The surface covered by the binder is a shallow, mostly greasy patch on a GNAT-family N-acetyltransferase from Trebonia sp., built from one helix, the chain's C-terminal segment and a loop near its N-terminus. Enzymes of this family transfer an acetyl group from acetyl-CoA to their substrates.

Target sequence: MRQRAEPSRPPDEIDAGAAVLRRWLVADLEASCDAVLASLEHLRPWMPWVADFSRASQAEYLAGCEREWQSAESFNYAMLVDGAIAGSAGLMARIGPGGLEIGYWVHPAYTRRGLATASSAALTGQAFALPGIDRVQIVHDELNVASGGVPRKLGFTATGRRPLDHKPLGGTGIGVVWEMTRPQWHETVCR

Template sequence at the outset, a 65-residue minibinder: MTPAQRAKVAEFKRLFKEAFDRGLEPLEAVREIYKSLTDPADKKLFEKKLRKIFGSSSTLEAAMQ

Predicted structure:
Amino acid sequence: MRQRAEPSRPPDEIDAGAAVLRRWLVADLEASCDAVLASLEHLRPWMPWVADFSRASQAEYLAGCEREWQSAESFNYAMLVDGAIAGSAGLMARIGPGGLEIGYWVHPAYTRRGLATASSAALTGQAFALPGIDRVQIVHDELNVASGGVPRKLGFTATGRRPLDHKPLGGTGIGVVWEMTRPQWHETVCR
Amino acid sequence: MTPAQRAKVAEFKRLFKEAFDRGLEPLEAVREIYKSLTDPADKKLFEKKLRKIFGSSSTLEAAMQ
Repeated sequence: MRQRAEPSRPPDEIDAGAAVLRRWLVADLEASCDAVLASLEHLRPWMPWVADFSRASQAEYLAGCEREWQSAESFNYAMLVDGAIAGSAGLMARIGPGGLEIGYWVHPAYTRRGLATASSAALTGQAFALPGIDRVQIVHDELNVASGGVPRKLGFTATGRRPLDHKPLGGTGIGVVWEMTRPQWHETVCR
Repeated sequence: MTPAQRAKVAEFKRLFKEAFDRGLEPLEAVREIYKSLTDPADKKLFEKKLRKIFGSSSTLEAAMQ
């Protein structure tokens, strides 16, 4: 019997200032493929999934985004700038109970405009607005120094290192783990 | 900001701390604090701070109804 209480979810759309985050939809297939194809060389050193990218793999990803939104396992968004897809950001339940991980990529024409930082700031607030979430993490390969600037700017703490599930071409496969706890985030709000 | 606005932002921060110390969830705290404000200028200043914390969304707007 389905219980009357539904799992809490972040909003379908969040205006993060530098970008609008709108949940990925199956209908985004063509536009998202165009954005990823334009970004392949930029993403290839860091994003292992790019190596086998195809229209079929993107359709599967978007269908997965819909399923995981419904199960509250992941909340994945297109980053929109003036309606154009400029990247992706999401909250994923893959670091254990009470934790959400933020992931993102940015289309090369839109880099250095603060999109990843603005998106991650908004998603951090949304994560802590969900009941039961006590920490948020951002993880990047140790050689992807530019990506580490995002959690540093947001006041996350580097808490350790872990093997990445897949070694990126441009990296070592060792991830730097950045974390924001609920008490730290409360301090940010109160200070 | 003016010194008066800065003092109001400091007061919002204290109200959040009090709410969190009582165990309120973030959007519950927003709702409680927003209801306590009577001056339209204070409400607008509070809304501006909230949008920096959460981004703008229908969920945040509903908490301020």

On the target, Gly125, Gln126 and Ala129 lay along the helix, Trp185, His186, Val189 and Cys190 formed the C-terminal part, and Pro11 and Asp15 belonged to the N-terminal segment. Against them the binder set Phe16 and Phe20 from its first helix, Pro26 and Leu27 from the start of its second, and Ile53 and Phe54 from its third. Charge entered at the edges, where binder Glu25 formed a salt bridge with target Arg182. Everything here was computed, not measured: structures came from a prediction model, and the effect of each change was inferred from how that model rated the interface.

Each mutant below was compared with the template, meaning the best design up to that point.

**Mutant 1: F20I**

In terms of binding the target, F20I presumably made the binder far inferior to the template, which was kept. Phe20, on helix 1, had packed against target His186, Val189 and Cys190. With isoleucine the model found no placement it could trust, so no new contacts could be read. The likely reason is the loss of a broad aromatic ring that had spanned all three residues.

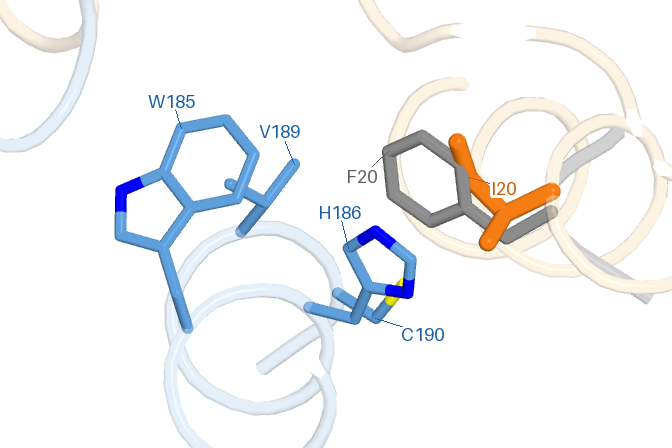
F20I near target Trp185, His186, Val189 and Cys190, with the old side chain gray, the new one orange and target residues blue; the mutant is laid onto the earlier pose. Each close-up shows one of several predicted models, with close polar atoms joined by dashes; the discussion ignores those that don't recur across predictions.

**Mutant 2: P26M**

Bottom line on P26M: much poorer predicted binding, and the template stood. Pro26, at the start of helix 2, had rested on target Ala129 and Trp185. The methionine mutant gave no reliable pose. Methionine is also hydrophobic, so the loss may reflect its flexibility in place of a rigid proline ring.

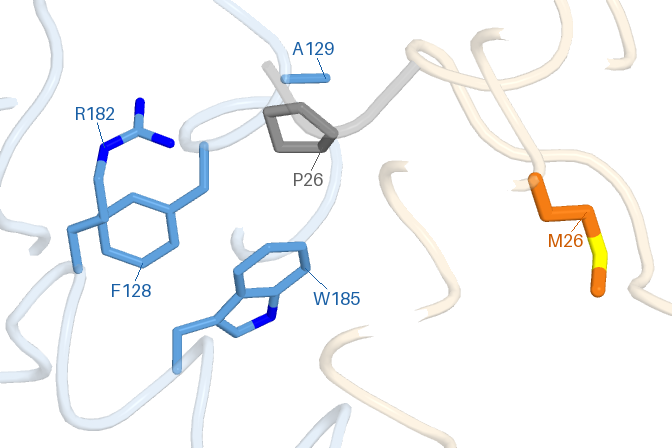
P26M beside target Phe128, Ala129, Arg182 and Trp185, laid onto the earlier pose.

**Mutant 3: P26L**

The predicted binding call for P26L against the target was a large loss, leaving the template unchanged. The same proline contacts with target Ala129 and Trp185 were at stake, and again the model could not settle the complex. Leucine, like methionine, is greasy but lacks proline's rigid ring, which fits the same tentative explanation.

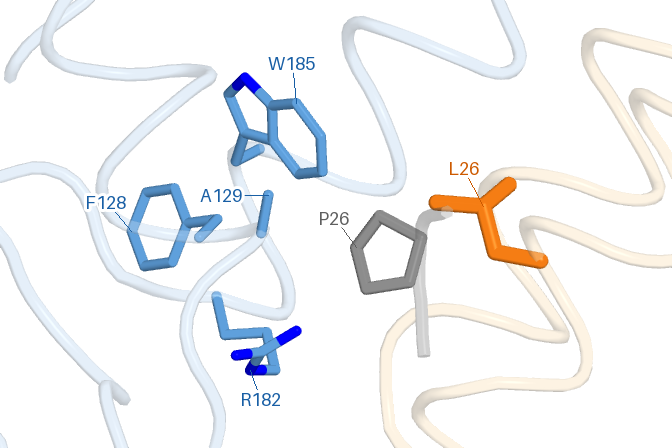
P26L beside target Phe128, Ala129, Arg182 and Trp185, laid onto the earlier pose.

**Mutant 4: F54W**

In terms of binding the target, F54W presumably made the binder far inferior to the template, which stayed in place. Phe54, on helix 3, had packed on target Gly125 and Trp185, while its backbone hydrogen-bonded to Gln126. The tryptophan mutant had no dependable pose. Tryptophan keeps the aromatic character, so its extra bulk was probably the difficulty.

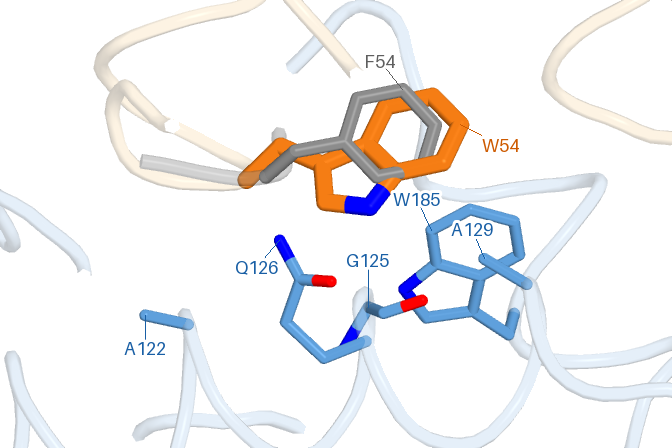
F54W with target Ala122, Gly125, Gln126, Ala129 and Trp185.

**Mutant 5: F54A**

Bottom line on F54A: much poorer predicted binding, with the template retained. The change removed the ring that had packed on target Gly125 and Trp185, and the model lost confidence in the whole arrangement. Alanine's single methyl group was probably too small to fill the space the ring had occupied.

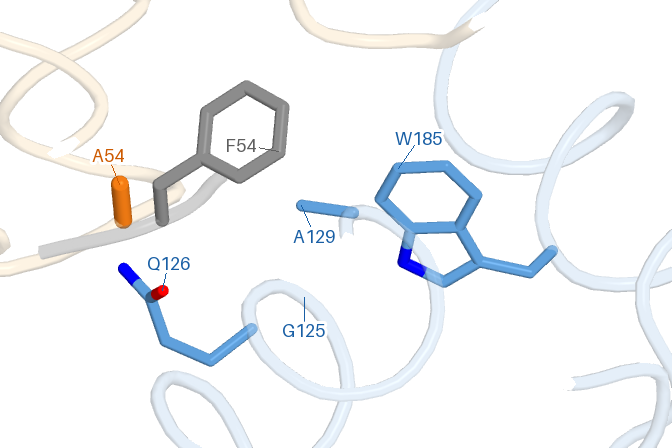
F54A with target Gly125, Gln126, Ala129 and Trp185, laid onto the earlier pose.

**Mutant 6: K17E**

The predicted binding call for K17E against the target was a large loss, so the template did not change. Lys17, on helix 1, had packed on target Cys190, and Glu17 did the same. The listed contacts therefore do not explain the drop. The change did reverse the side chain's charge, but no charged partner on the target was seen that would account for the result.

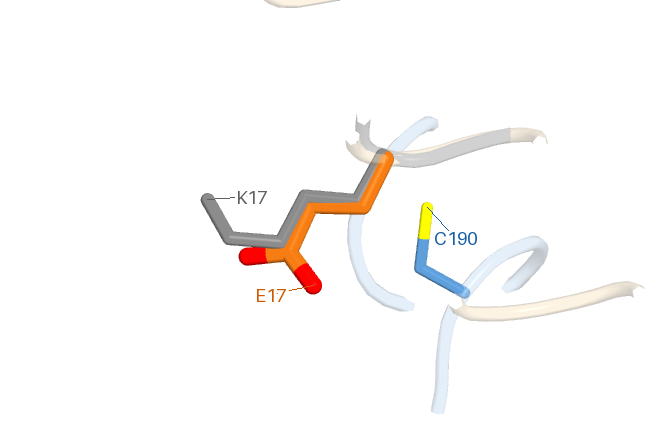
K17E next to target Cys190.

**Mutant 7: L27W**

In terms of binding the target, L27W presumably made the binder superior to the template, and it became the new template. Leu27, on helix 2, had packed on target Ala129, and Trp27 kept that contact. The larger aromatic side chain may simply have covered more of the greasy surface there, although the contact partner was the same.

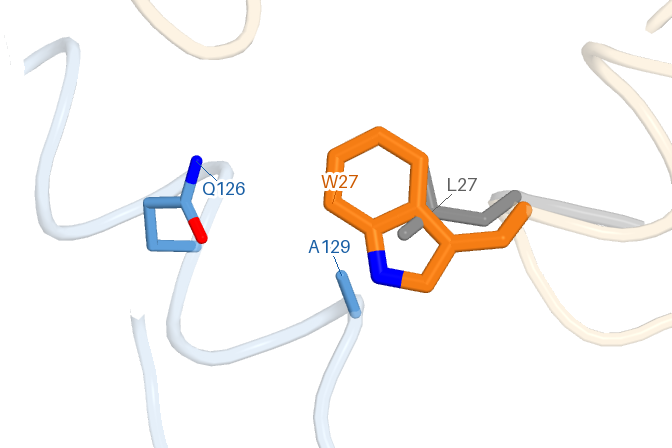
L27W with target Gln126 and Ala129.

**Mutant 8: K13V**

Bottom line on K13V: much poorer predicted binding, and the template carrying Trp27 was kept. Lys13, on helix 1, had packed on target Cys190, as did Val13. Binder Lys49 even gained a hydrogen bond to the backbone of target Arg191. The contacts thus leave the large loss unexplained.

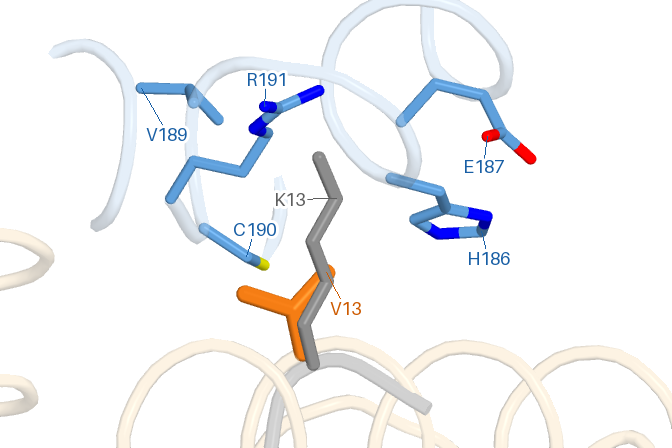
K13V near target His186, Glu187, Val189, Cys190 and Arg191.

**Mutant 9: F12L**

The predicted binding call for F12L against the target was no change, and the template was left as it was. Phe12, on helix 1, had only grazed target Cys190, and Leu12 made no steady contact at all. So slight a touch probably contributed little, which would explain why its loss cost nothing noticeable.

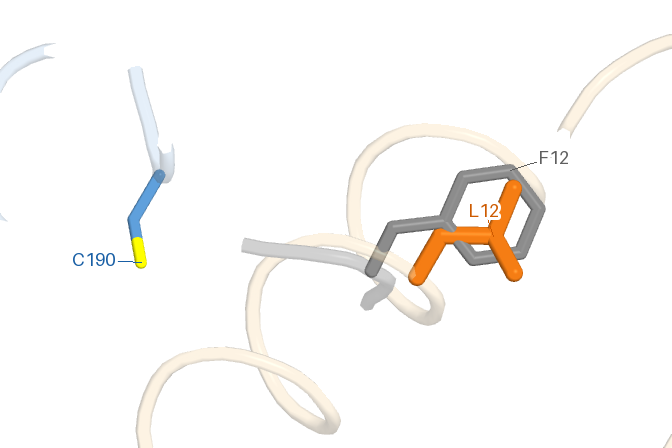
F12L near target Cys190.

**Mutant 10: I53A**

In terms of binding the target, I53A presumably left the binder on par with the template, which was not replaced. Ile53, on helix 3, had packed on target Trp185, Val189 and Cys190. Ala53 only skimmed Ala121, Ala122, Gly125 and Val189. Meanwhile binder Lys49 came to pack on Cys190, which may have offset part of what the smaller side chain gave up.

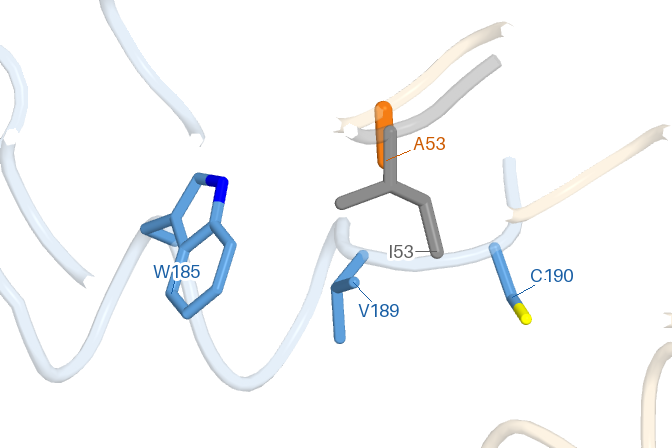
I53A with target Trp185, Val189 and Cys190.

**Mutant 11: F54H**

Bottom line on F54H: much poorer predicted binding, and the template held. The phenylalanine had still been packing on target Gly125 and Trp185. With histidine, no convincing pose emerged. Histidine is aromatic but smaller and more polar, and that polarity probably suited this greasy contact poorly.

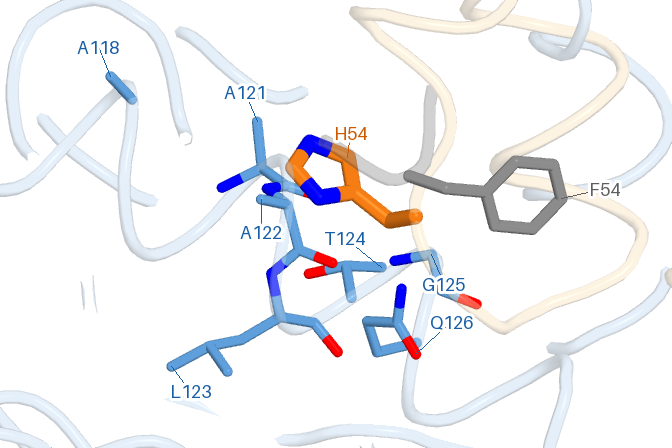
F54H near target Ala118, Ala121, Ala122, Leu123, Thr124, Gly125 and Gln126, laid onto the earlier pose.

**Mutant 12: F54M**

The predicted binding call for F54M against the target was a loss, plain but not among the largest, and the template remained. Met54 kept the packing on target Gly125 and the backbone hydrogen bond to Gln126, but gave up Trp185, as did binder Ile53. Binder Glu25 gained a salt bridge with Arg182, yet also came near the like-charged Glu6. The missing aromatic ring probably weakened the hold on Trp185.

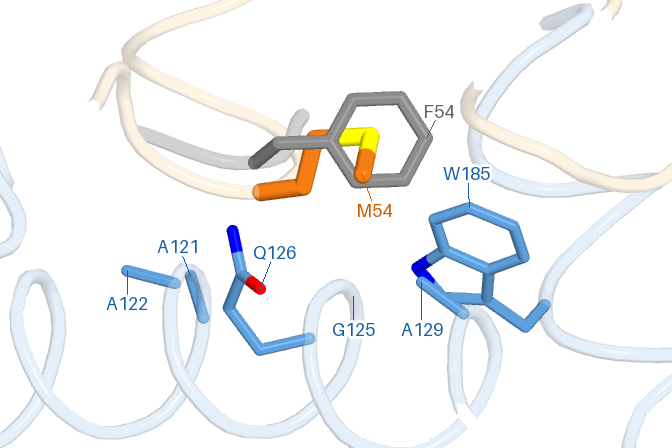
F54M with target Ala121, Ala122, Gly125, Gln126, Ala129 and Trp185.

**Mutant 13: K13F**

In terms of binding the target, K13F presumably made the binder far inferior to the template, which was retained. Lys13 had packed on target Cys190, and the phenylalanine mutant yielded no pose worth reading. As with valine, a hydrophobic side chain replaced a charged one here, and this position may tolerate such groups badly.

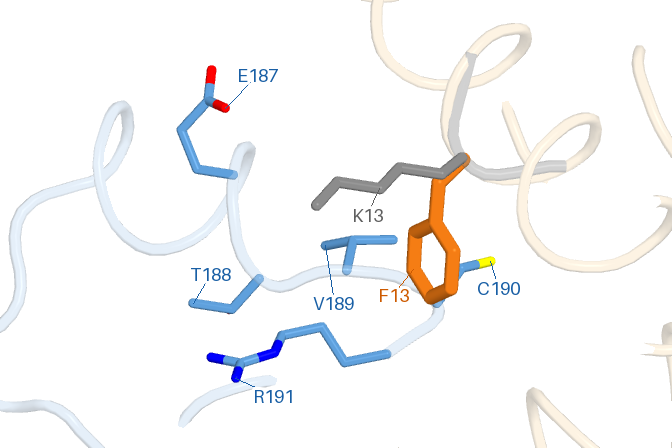
K13F near target Glu187, Thr188, Val189, Cys190 and Arg191, laid onto the earlier pose.

**Mutant 14: T59N**

Bottom line on T59N: improved predicted binding, and this mutant became the template. Thr59, on helix 4, had just brushed target Pro11. Asn59 packed on Pro11 and hydrogen-bonded to Gln126. Binder Ser57 also gained contacts with Ile14 and Gln126, and Glu25 a salt bridge with Arg182. Asparagine's polar amide probably helped by pairing with the polar Gln126.

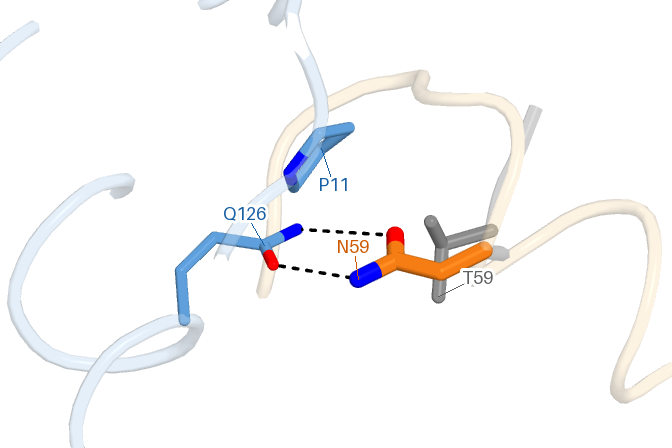
T59N with target Pro11 and Gln126.

**Mutant 15: F16R**

The predicted binding call for F16R against the target was a large loss, and the template with Trp27 and Asn59 was kept. Phe16, on helix 1, had packed on target Val189. The arginine mutant had no trustworthy pose. Placing a positive charge where a greasy ring had met a greasy residue was probably costly.

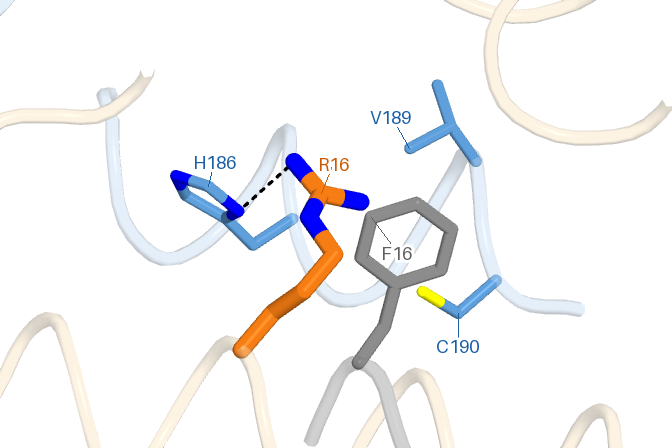
F16R near target His186, Val189 and Cys190.

**Mutant 16: K13G**

In terms of binding the target, K13G presumably made the binder superior to the template, and it was carried forward. Lys13 had packed on target Cys190 and Arg191 and hydrogen-bonded to the Arg191 backbone. Gly13 merely grazed Val189 and Cys190, while binder Lys49 made a hydrogen bond to that same backbone. Removing the side chain may have relieved crowding, which would agree with the poor results for valine and phenylalanine.

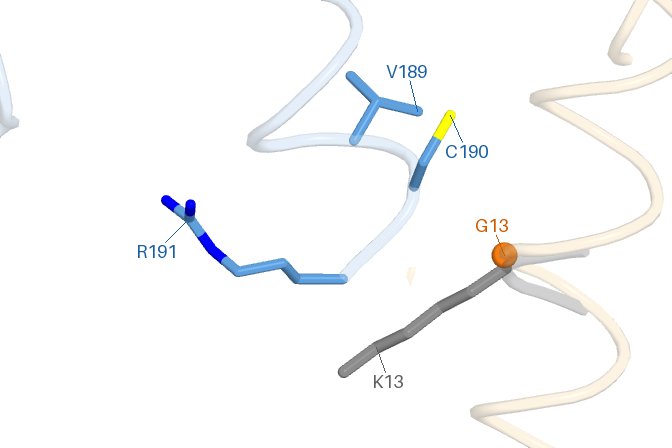
K13G near target Val189, Cys190 and Arg191.

**Mutant 17: E28K**

Bottom line on E28K: much poorer predicted binding, so the template was unchanged. Glu28, on helix 2, had sat close to target Glu6, a pairing of like charges. Lysine should have eased that repulsion, yet the model found no firm pose. Simple charge matching does not explain the result, and neither do the contacts.

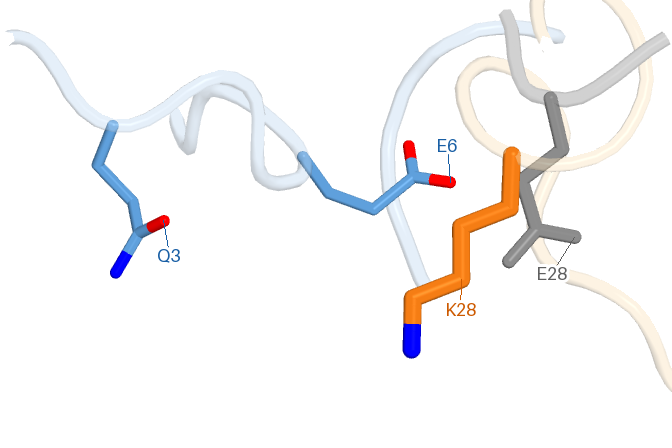
E28K near target Gln3 and Glu6.

**Mutant 18: F54Y**

The predicted binding call for F54Y against the target was a large loss, and the template was kept. Tyr54 retained the backbone hydrogen bond to target Gln126, but packed on Phe128 and Ala129 instead of Gly125 and Trp185, and hydrogen-bonded to His186. The binder shifted, and Phe16 and Phe20 lost their packing on Val189. The added polar hydroxyl probably favored this different arrangement.

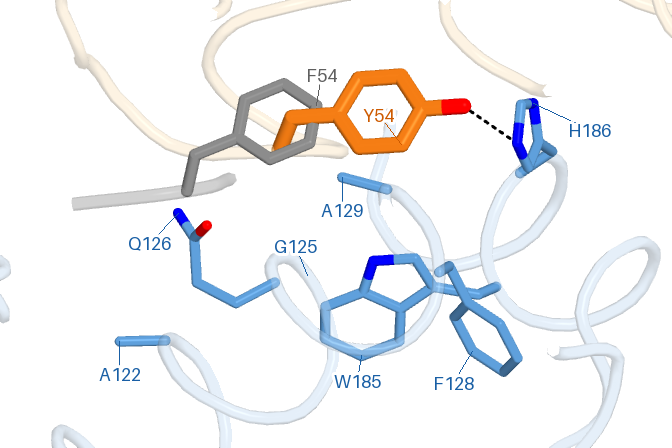
F54Y with target Ala122, Gly125, Gln126, Phe128, Ala129, Trp185 and His186.

**The best design**

The best design was the last template, which combined L27W, T59N and K13G. It was predicted to bind far better than the starting design.

Final sequence: MTPAQRAKVAEFGRLFKEAFDRGLEPWEAVREIYKSLTDPADKKLFEKKLRKIFGSSSNLEAAMQ

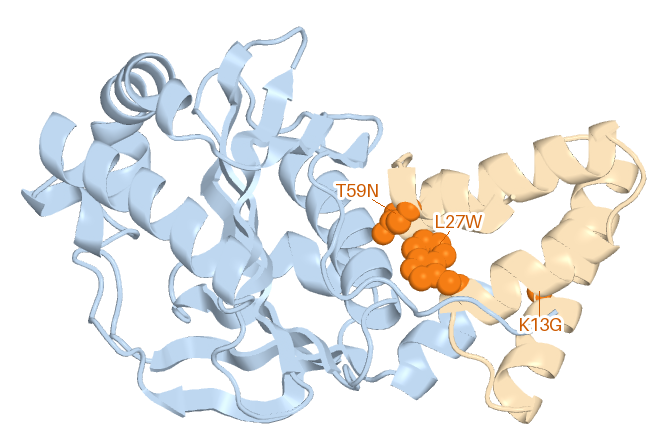
The whole final complex, with the target pale blue, the binder pale orange and the side chains that differ from the start shown as orange spheres.

**What this target wants from a binder**

The predictions favored a greasy, aromatic core facing the target's Trp185, Val189 and Cys190, with polar contacts around it. Position 54 was the most demanding: phenylalanine outranked tryptophan, alanine, histidine, methionine and tyrosine, so a plain ring of that size looked best beside Gly125 and Trp185. Phe20 and Phe16 were also worth keeping, though each was tested with only one replacement. Proline at 26 outranked two flexible hydrophobic residues against Ala129 and Trp185.

At position 27, tryptophan was favored over leucine on Ala129. At 59, asparagine was favored for reaching Pro11 and Gln126. At 13, glycine was favored over lysine, while valine and phenylalanine fared badly, so bulky hydrophobic groups were best avoided there. Lys49 could then reach the backbone of Val189 and Arg191.

Charge needed more caution. Arginine at 16, glutamate at 17 and lysine at 28 were all predicted to be costly, the last two for reasons the contacts did not reveal. Positions 12 and 53 were more forgiving, since leucine and alanine there, respectively, left the prediction about level.